Side-chain recognition between a nanobody and an ABM domain-containing protein

The target, an ABM domain-containing protein: MTATPNGYVTVIWQTRAKPGRETDLKDFISAAVTPSRNDPGNIDYEAHEVEGQPGSFVIYERWESREHLDAHLGAPRMADLVPRMLELIDGSIEDGITLLRPFRPAR

The starting nanobody: EVQLVESGGGLVQPGGSLRLSCAASRFTFSTFFMYWVRQAPGKGLEWVSEINQDGGSTKYPDSVKGRFTISRDNAKNTLYLQMNSLRPEDTAVYYCAAFRYKPSPDKVLFESYRGQGTLVTVSS

Co-folded model of the target and the binder:
Amino acid sequence: MTATPNGYVTVIWQTRAKPGRETDLKDFISAAVTPSRNDPGNIDYEAHEVEGQPGSFVIYERWESREHLDAHLGAPRMADLVPRMLELIDGSIEDGITLLRPFRPAR
Amino acid sequence: EVQLVESGGGLVQPGGSLRLSCAASRFTFSTFFMYWVRQAPGKGLEWVSEINQDGGSTKYPDSVKGRFTISRDNAKNTLYLQMNSLRPEDTAVYYCAAFRYKPSPDKVLFESYRGQGTLVTVSS
Repeated sequence: MTATPNGYVTVIWQTRAKPGRETDLKDFISAAVTPSRNDPGNIDYEAHEVEGQPGSFVIYERWESREHLDAHLGAPRMADLVPRMLELIDGSIEDGITLLRPFRPAR
Repeated sequence: EVQLVESGGGLVQPGGSLRLSCAASRFTFSTFFMYWVRQAPGKGLEWVSEINQDGGSTKYPDSVKGRFTISRDNAKNTLYLQMNSLRPEDTAVYYCAAFRYKPSPDKVLFESYRGQGTLVTVSS
């Protein structure tokens, strides 16, 4: 069965540039937005700067399914970009990724 | 346990050449995207070169393009970096690195490995 609206995959990706690489990381993230929105199953892909923290970013994503997210993360384009991005960020990509499931509000 | 072991570093004069090697073991080398990064004294890590799984695609930043050549031999599980026309600015510890996205049932999982590095010093 296809997932209900609650079956969407929500991703919060938090990342921070190494000192002195803030503009480089912003440029990499900015260049990733439109291609990611064009990947099959993307519902949202929204990049944000963290207020008051230059060089810190949060990307909000929604995908129709986990399979769509996996296809996105495994695309040749992504493997091409990740090594360059890893040189710009503090830490790892996966440590900044949180997978979320929505839940209904109390009525 | 995954191992990436760099070798071939050393002292070289400006304009000289070095060939770095990276021996990989205990993982399926041919399924990994491979790359080189370097760290100059007192600086952060800088991406230097990358090569896809079958060697059909390579990329370089402008700072080394035309001087450095990345290659891989999947039969020998070895990554290479040929460095020509070396400059003092190329002085750094050079690290071999591997990356693969691995689908996982309940989390996002990347496999990312980095070796211990080999020192390249470019000086008169």

The site is mostly helical. The target presents hydrophobic side chains at Leu73, Ala79, Val82, Pro83 and Leu86, joined by Ile93 from a loop and Ile97 and Leu99 from a strand. Its charged residues here are Arg66, Asp70, Asp80, Arg84, Glu87 and Glu94. The nanobody meets this surface with its three binding loops, CDR1 to CDR3, and part of its framework. Numbering is sequential along each chain and follows no antibody scheme.

All structures and all effects on binding are predicted computationally, not measured. Each mutant is made from the best design so far and compared with it, and swaps are always in the nanobody.

1. Glu50Asp in CDR2 is paired with Val108Ala in CDR3. Glu50 forms a salt bridge with target Arg84 but lies near the like charge of Asp80, while Val108 rests against target Leu73, Ile97 and Leu99. The mutant ranks about the same, and neither swap is kept. Asp50 loses the bridge without escaping the like charge, and Ala108 reaches only Ile97. Nanobody Phe110 picks up target Leu73 and Ile97, which may compensate for the smaller side chain.

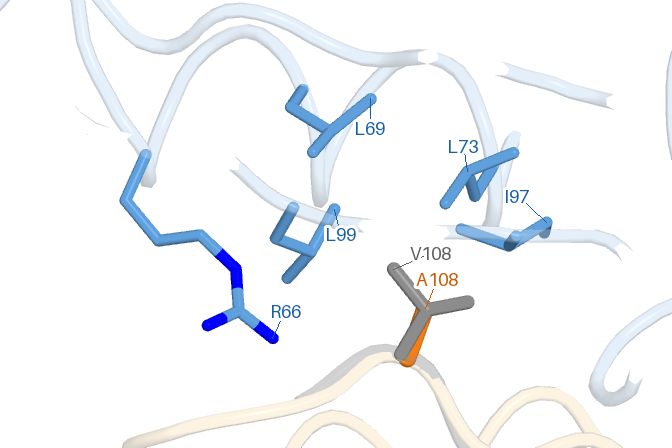
Val108Ala near target Leu73, Ile97 and Leu99, with the old side chain gray, the new one orange and target residues blue. Throughout, dashed lines are the polar contacts of just the one model drawn; some don't hold up in repeat predictions, and the text doesn't count them.

2. Phe99Tyr and Lys107Gly both alter CDR3, where Phe99 touches target Val82 and the backbone of Lys107 hydrogen-bonds to target Arg66. Predicted affinity is essentially unchanged, and the pair is set aside. Both interactions survive, and nanobody Phe110 again gains target Leu73 and Ile97. The tolerance is plausible, since tyrosine retains the ring and a backbone hydrogen bond needs no side chain.

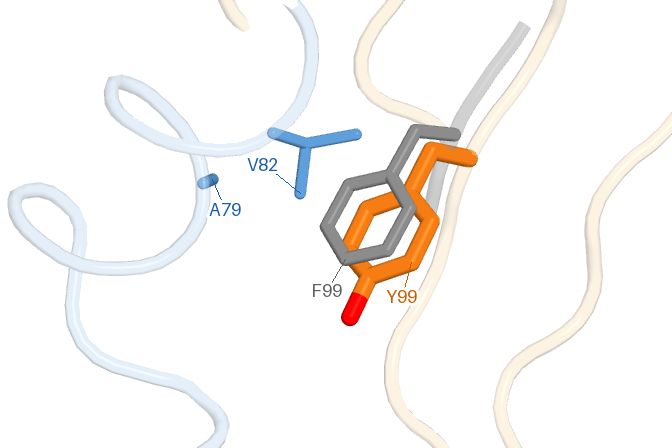
Phe99Tyr beside target Ala79 and Val82.

3. Ser104Tyr and Val108Trp put aromatic rings into CDR3. Ser104 bonds through its backbone to target Arg66, and Val108 covers the target patch of Leu73, Ile97 and Leu99. The calculation disfavors this mutant, and it is dropped. Tyr104 keeps the backbone bond and Trp108 extends its reach to target Arg66 and Glu94, but the nanobody shifts. Its Lys59 loses a salt bridge to target Asp80, and its Lys107 loses the bond to Arg66. Added bulk probably displaces the binder, though the two swaps cannot be judged separately.

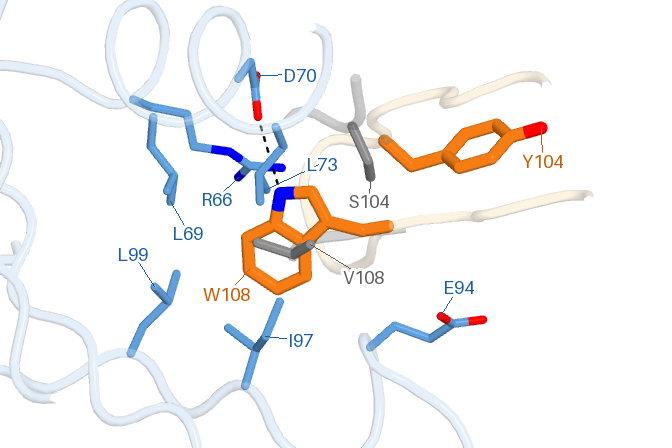
Val108Trp and Ser104Tyr with target Arg66, Leu73, Glu94, Ile97 and Leu99.

4. Tyr101Val replaces a CDR3 residue that hydrogen-bonds to target Asp70 and lies across Asp70, Leu73 and Gly74. The mutant ranks far lower and is discarded. No reliable arrangement of the complex emerges, so new contacts cannot be assigned. Short, branched valine presumably cannot supply either the broad face of the ring or its hydrogen-bonding hydroxyl.

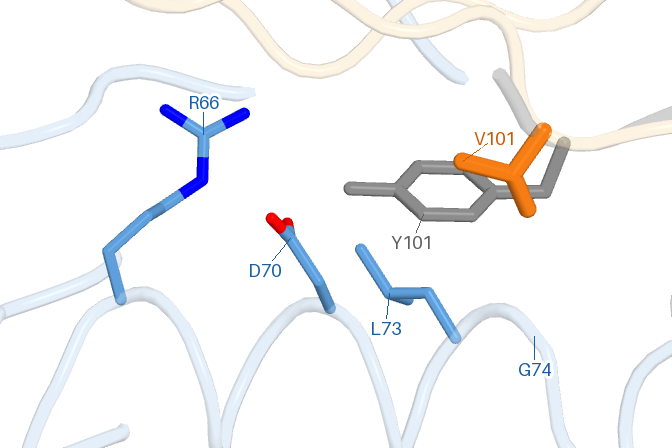
Tyr101Val with target Arg66, Asp70, Leu73 and Gly74.

5. Ser30Asn in CDR1 accompanies Phe99Tyr. Ser30 has no lasting contact with the target, whereas Phe99 meets target Val82. The calculation shows no real preference, so the best design so far stands. Asn30 remains unengaged, while Tyr99 touches target Ala79 and Val82 and hydrogen-bonds to the backbone of Leu73. That bond may only repay the cost of taking a hydroxyl out of water.

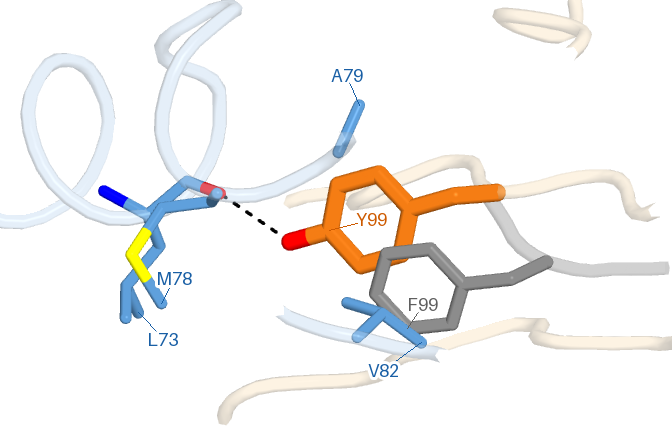
Phe99Tyr among target Leu73, Met78, Ala79 and Val82.

6. Pro103Ile changes a CDR3 residue that only grazes target Asp70. Predicted affinity is much lower, and the proline stays. The mutant cannot be placed on the target with confidence. So light a contact hardly explains the result, which suggests that proline's restricted backbone helps shape the loop between nanobody Tyr101 and Ser104.

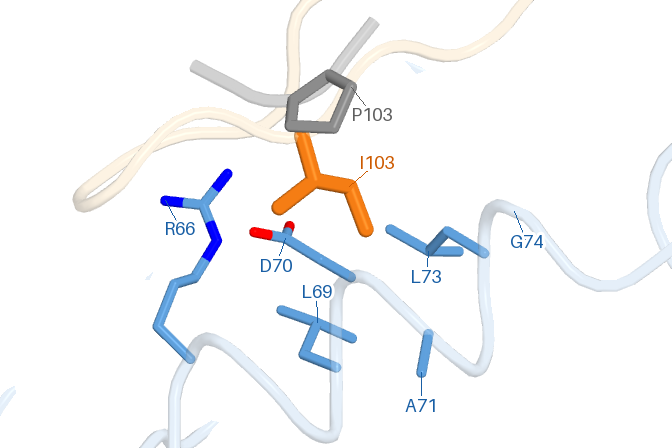
Pro103Ile, laid onto the earlier design's pose, near target Arg66, Asp70 and Leu73.

7. Phe99Met exchanges the CDR3 ring that touches target Val82 for a flexible, sulfur-containing chain. The ranking holds about level, and the swap is not adopted. Met99 contacts both Ala79 and Val82 of the target. Together with the tyrosine mutants, this suggests that nonpolar bulk serves here whether or not it is aromatic.

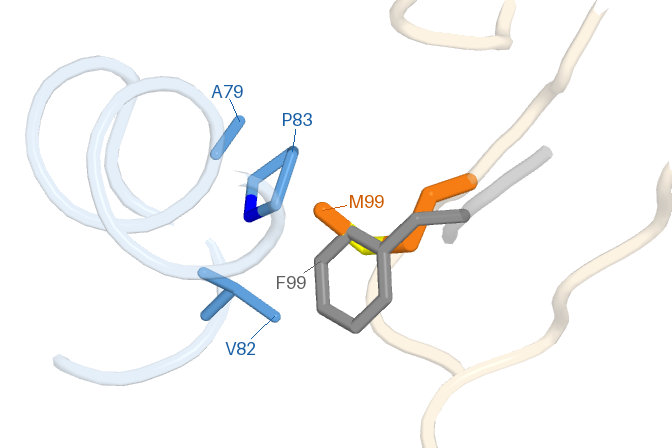
Phe99Met beside target Ala79, Val82 and Pro83.

8. Val108Pro alters the CDR3 residue lying on target Leu73, Ile97 and Leu99. The mutant is favored by the calculation and becomes the best design so far. Pro108 covers the same patch. Elsewhere, nanobody Trp47 gains target Pro83 and nanobody Phe110 gains target Leu73, although the bond from nanobody Lys107 to target Arg66 is lost. Proline probably offers a similarly compact nonpolar surface while stiffening the loop in a useful shape.

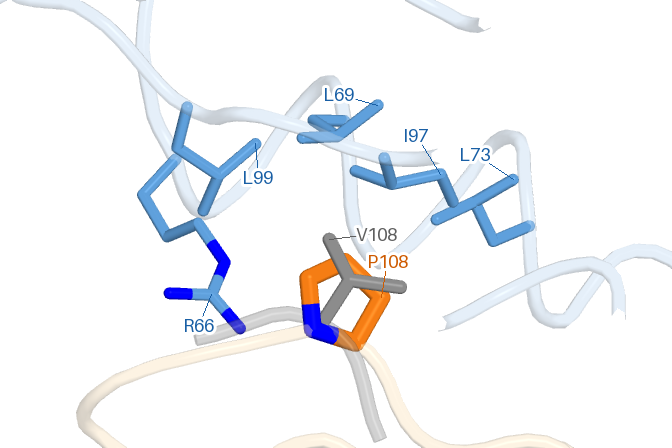
Val108Pro against target Leu73, Ile97 and Leu99.

9. Phe110Ile replaces a CDR3 ring that now spans target Leu73, Ile93, Glu94 and Ile97. This mutant ranks lower, so Phe110 is retained. Ile110 keeps Ile93 and Glu94 but misses Leu73 and Ile97, and target Pro83 trades its contact with nanobody Trp47 for one with Phe33. Hydrophobicity alone seems insufficient without the reach of the ring.

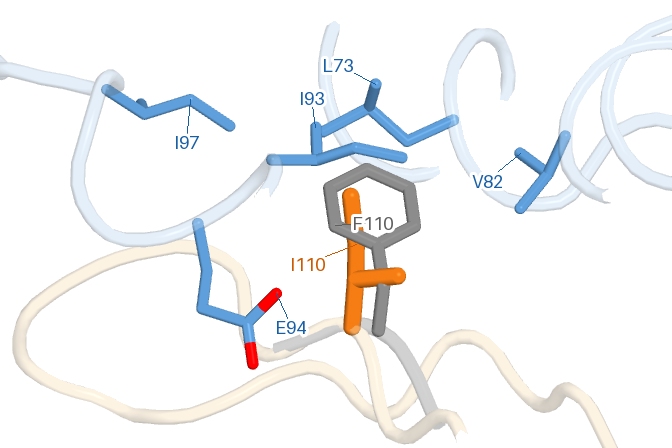
Phe110Ile with target Leu73, Ile93, Glu94 and Ile97.

10. Leu109Ile and Ser112Leu come together in CDR3. Leu109 makes no consistent contact, and Ser112 just brushes target Leu86. Predicted affinity is higher, and both swaps join Pro108 in the best design so far. Leu112 settles against Leu86, while Ile109 only skims target Glu94. Nanobody Leu45 also gains Leu86 and nanobody Tyr35 gains target Val82, as nanobody Phe110 lets go of Glu94. Covering Leu86 with nonpolar groups is a likely benefit, but neither swap is tested alone, so the credit belongs to the pair.

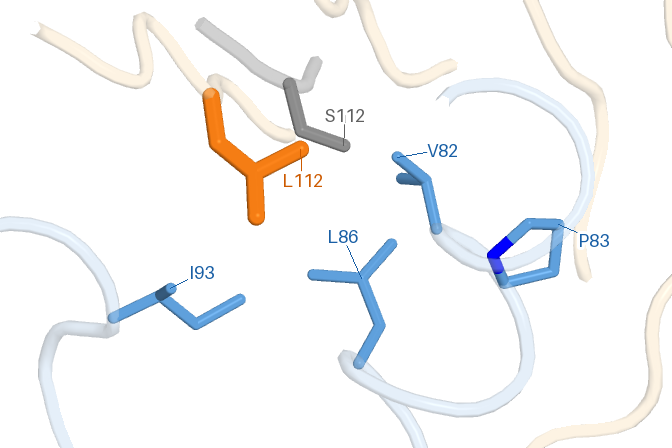
Ser112Leu near target Val82, Pro83, Leu86 and Ile93.

11. Tyr101Arg puts a positive charge where the CDR3 tyrosine hydrogen-bonds to target Asp70 and covers Leu73 and Gly74. The calculation strongly disfavors it, and the tyrosine stays. Arg101 touches the same residues, forms a salt bridge with Asp70 and bonds to its backbone. However, nanobody Pro103 leaves Asp70 and nanobody Pro108 leaves target Leu73 and Ile97, while nanobody Ile109 moves onto the hydrophobic patch. An attractive charge pair apparently cannot make up for the missing ring and the rearranged loop.

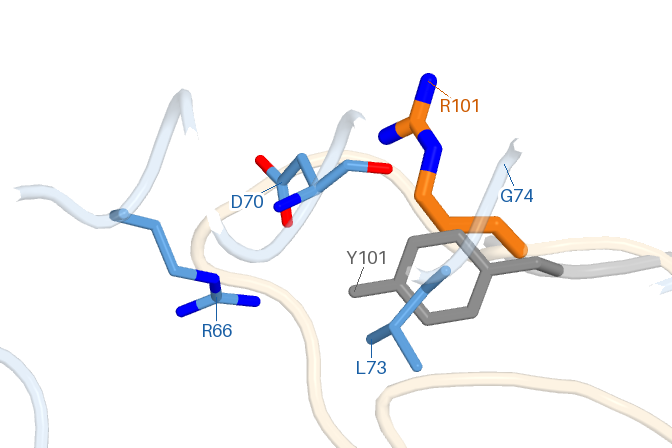
Tyr101Arg with target Arg66, Asp70, Leu73 and Gly74.

12. Lys59Tyr changes the CDR2 residue that lies against target Asp80 and forms a salt bridge with it. The mutant ranks about equally and is not carried forward. Tyr59 has only a glancing contact with target Arg84. Nanobody Trp47 and Lys107 gain hydrogen bonds to target Glu87 and the Ile97 backbone, respectively, while nanobody Tyr35 and Leu45 lose nonpolar contacts. The salt bridge may contribute little, or these changes may offset its loss.

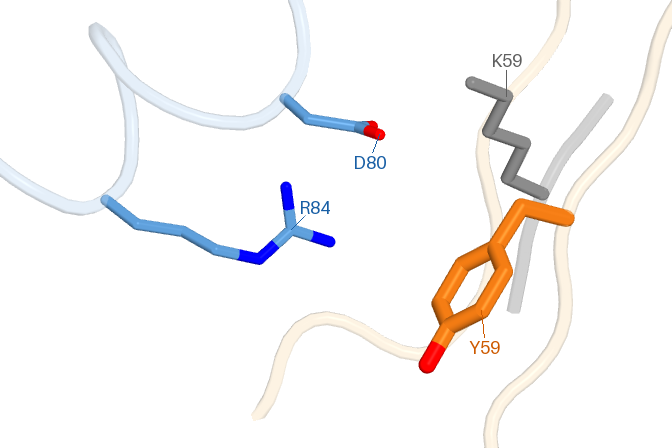
Lys59Tyr beside target Asp80 and Arg84.

13. Pro108Ile is combined with Phe110His in CDR3. Pro108 sits on target Leu73, Ile97 and Leu99, and Phe110 now touches target Leu73, Met78 and Ile97. Predicted affinity is far lower, and both swaps are dropped. Ile108 holds the patch and adds target Leu69, but His110 abandons the phenylalanine's partners for target Ile93 and Glu94. A more polar ring and the loss of proline's rigidity could both contribute, in keeping with mutants 8 and 9.

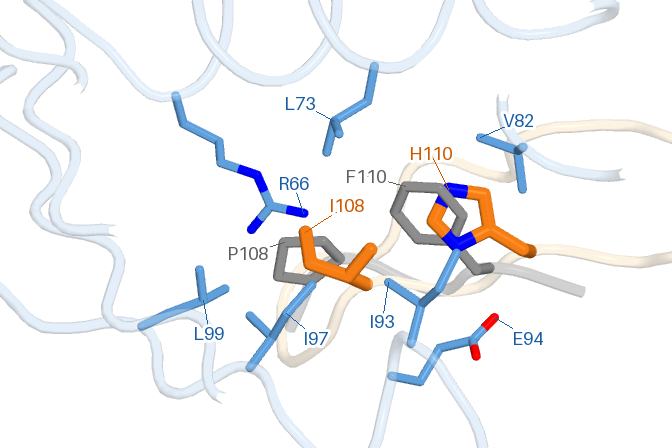
Pro108Ile and Phe110His with target Leu73, Ile93, Glu94, Ile97 and Leu99.

14. Glu50Asn neutralizes a CDR2 residue that sits against the likewise negative target Asp80. The calculation is indifferent, and Glu50 remains. Asn50 replaces the like-charge contact with a hydrogen bond to Asp80. The contacts do not explain why this brings no gain, although water may already screen much of the repulsion.

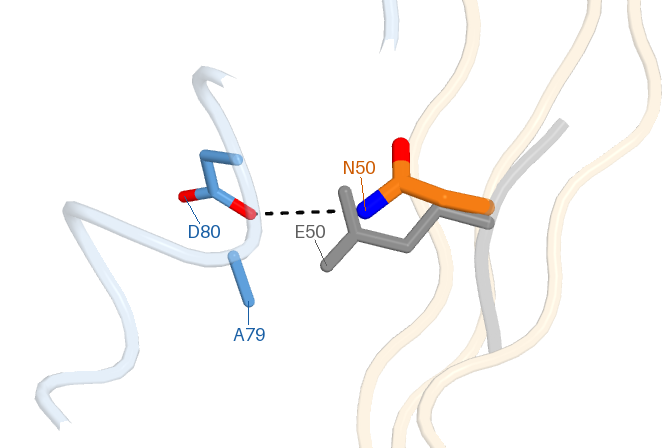
Glu50Asn next to target Ala79 and Asp80.

15. Tyr35Leu replaces a CDR1 residue that hydrogen-bonds to the backbone of target Ala79 and lies over Ala79, Val82 and Pro83. The mutant ranks much lower and is discarded. Leu35 scarcely reaches Ala79. Nanobody Leu45, Trp47 and Glu50 lose their respective contacts with target Leu86, Pro83 and Asp80, though CDR3 gains some nonpolar contacts. The tyrosine's ring and hydroxyl probably seat this side of the nanobody on the helix.

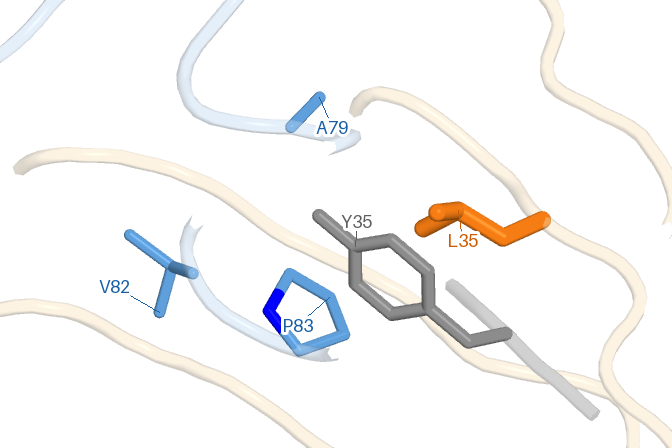
Tyr35Leu facing target Ala79, Val82 and Pro83.

16. Lys107Tyr alters a CDR3 residue that now leans on target Glu94. Predicted affinity stays about the same, and the lysine is kept. Tyr107 hydrogen-bonds to the backbone of Glu94 instead. Since glycine is also tolerated in mutant 2, this side chain appears to matter little.

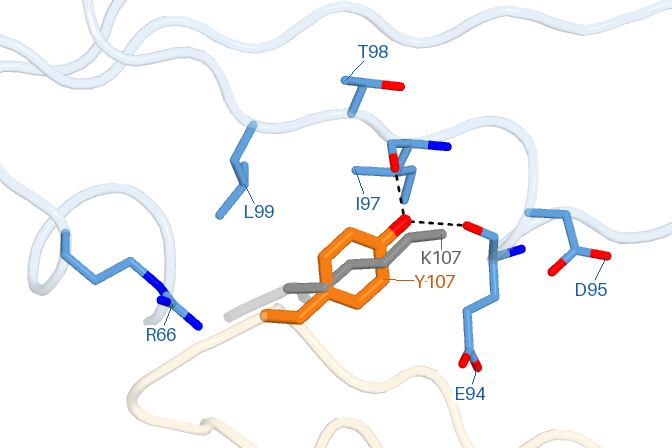
Lys107Tyr near target Arg66, Glu94, Ile97 and Leu99.

17. Pro105Leu changes a CDR3 proline in faint contact with target Arg66. The mutant is neither favored nor disfavored, and it is not adopted. Leu105 is equally peripheral. Nanobody Trp47 and Phe99 gain contacts while its Tyr35 and Leu45 lose some, perhaps in even trade. Unlike Pro103, this proline seems dispensable for the shape of the loop.

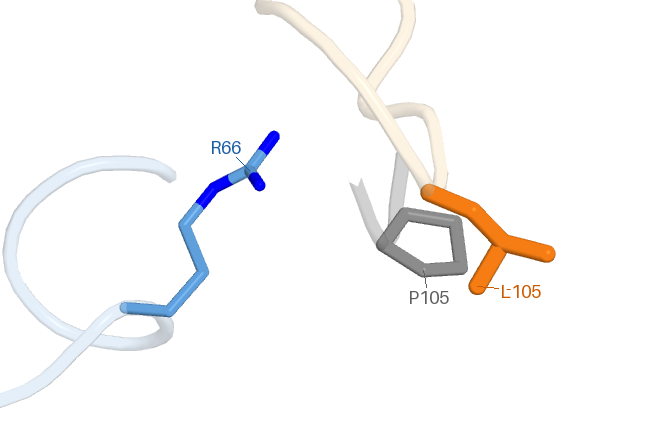
Pro105Leu beside target Arg66.

The best design overall is mutant 10, which carries Val108Pro, Leu109Ile and Ser112Leu. It ranks far higher than the starting nanobody, and its interface is predicted with moderate confidence.

Its sequence: EVQLVESGGGLVQPGGSLRLSCAASRFTFSTFFMYWVRQAPGKGLEWVSEINQDGGSTKYPDSVKGRFTISRDNAKNTLYLQMNSLRPEDTAVYYCAAFRYKPSPDKPIFELYRGQGTLVTVSS

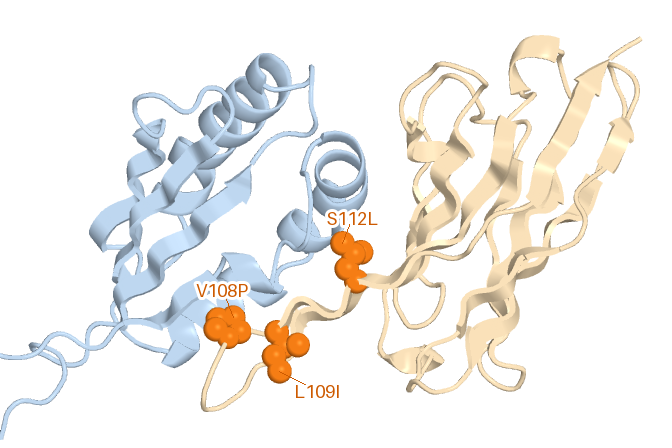
The final complex, with the target pale blue, the nanobody pale orange and the side chains changed by Val108Pro, Leu109Ile and Ser112Leu as orange spheres.

Against this target, the predictions favor a binder that covers the hydrophobic surface with well-placed rings and compact nonpolar side chains. Nanobody Tyr35 and Tyr101 each combine a broad face with a hydrogen bond, at target Ala79 and Asp70 respectively. The target patch around Leu73 and Ile97 is best served, among the residues tried, by nanobody Pro108 and Phe110, with Pro103 probably supporting the loop. Nanobody Leu112, which covers target Leu86, is favored in company with Ile109. Nanobody position 99 accepts phenylalanine, tyrosine or methionine, and the swaps tried at 30, 50, 59, 105 and 107 make little predicted difference.

The predictions argue against replacing either anchoring tyrosine or Pro103, giving up the phenyl ring at 110, or placing large aromatics at 104 and 108 together. They give little reason to pursue an extra hydrogen bond or salt bridge, especially when it disturbs the nonpolar fit of CDR3.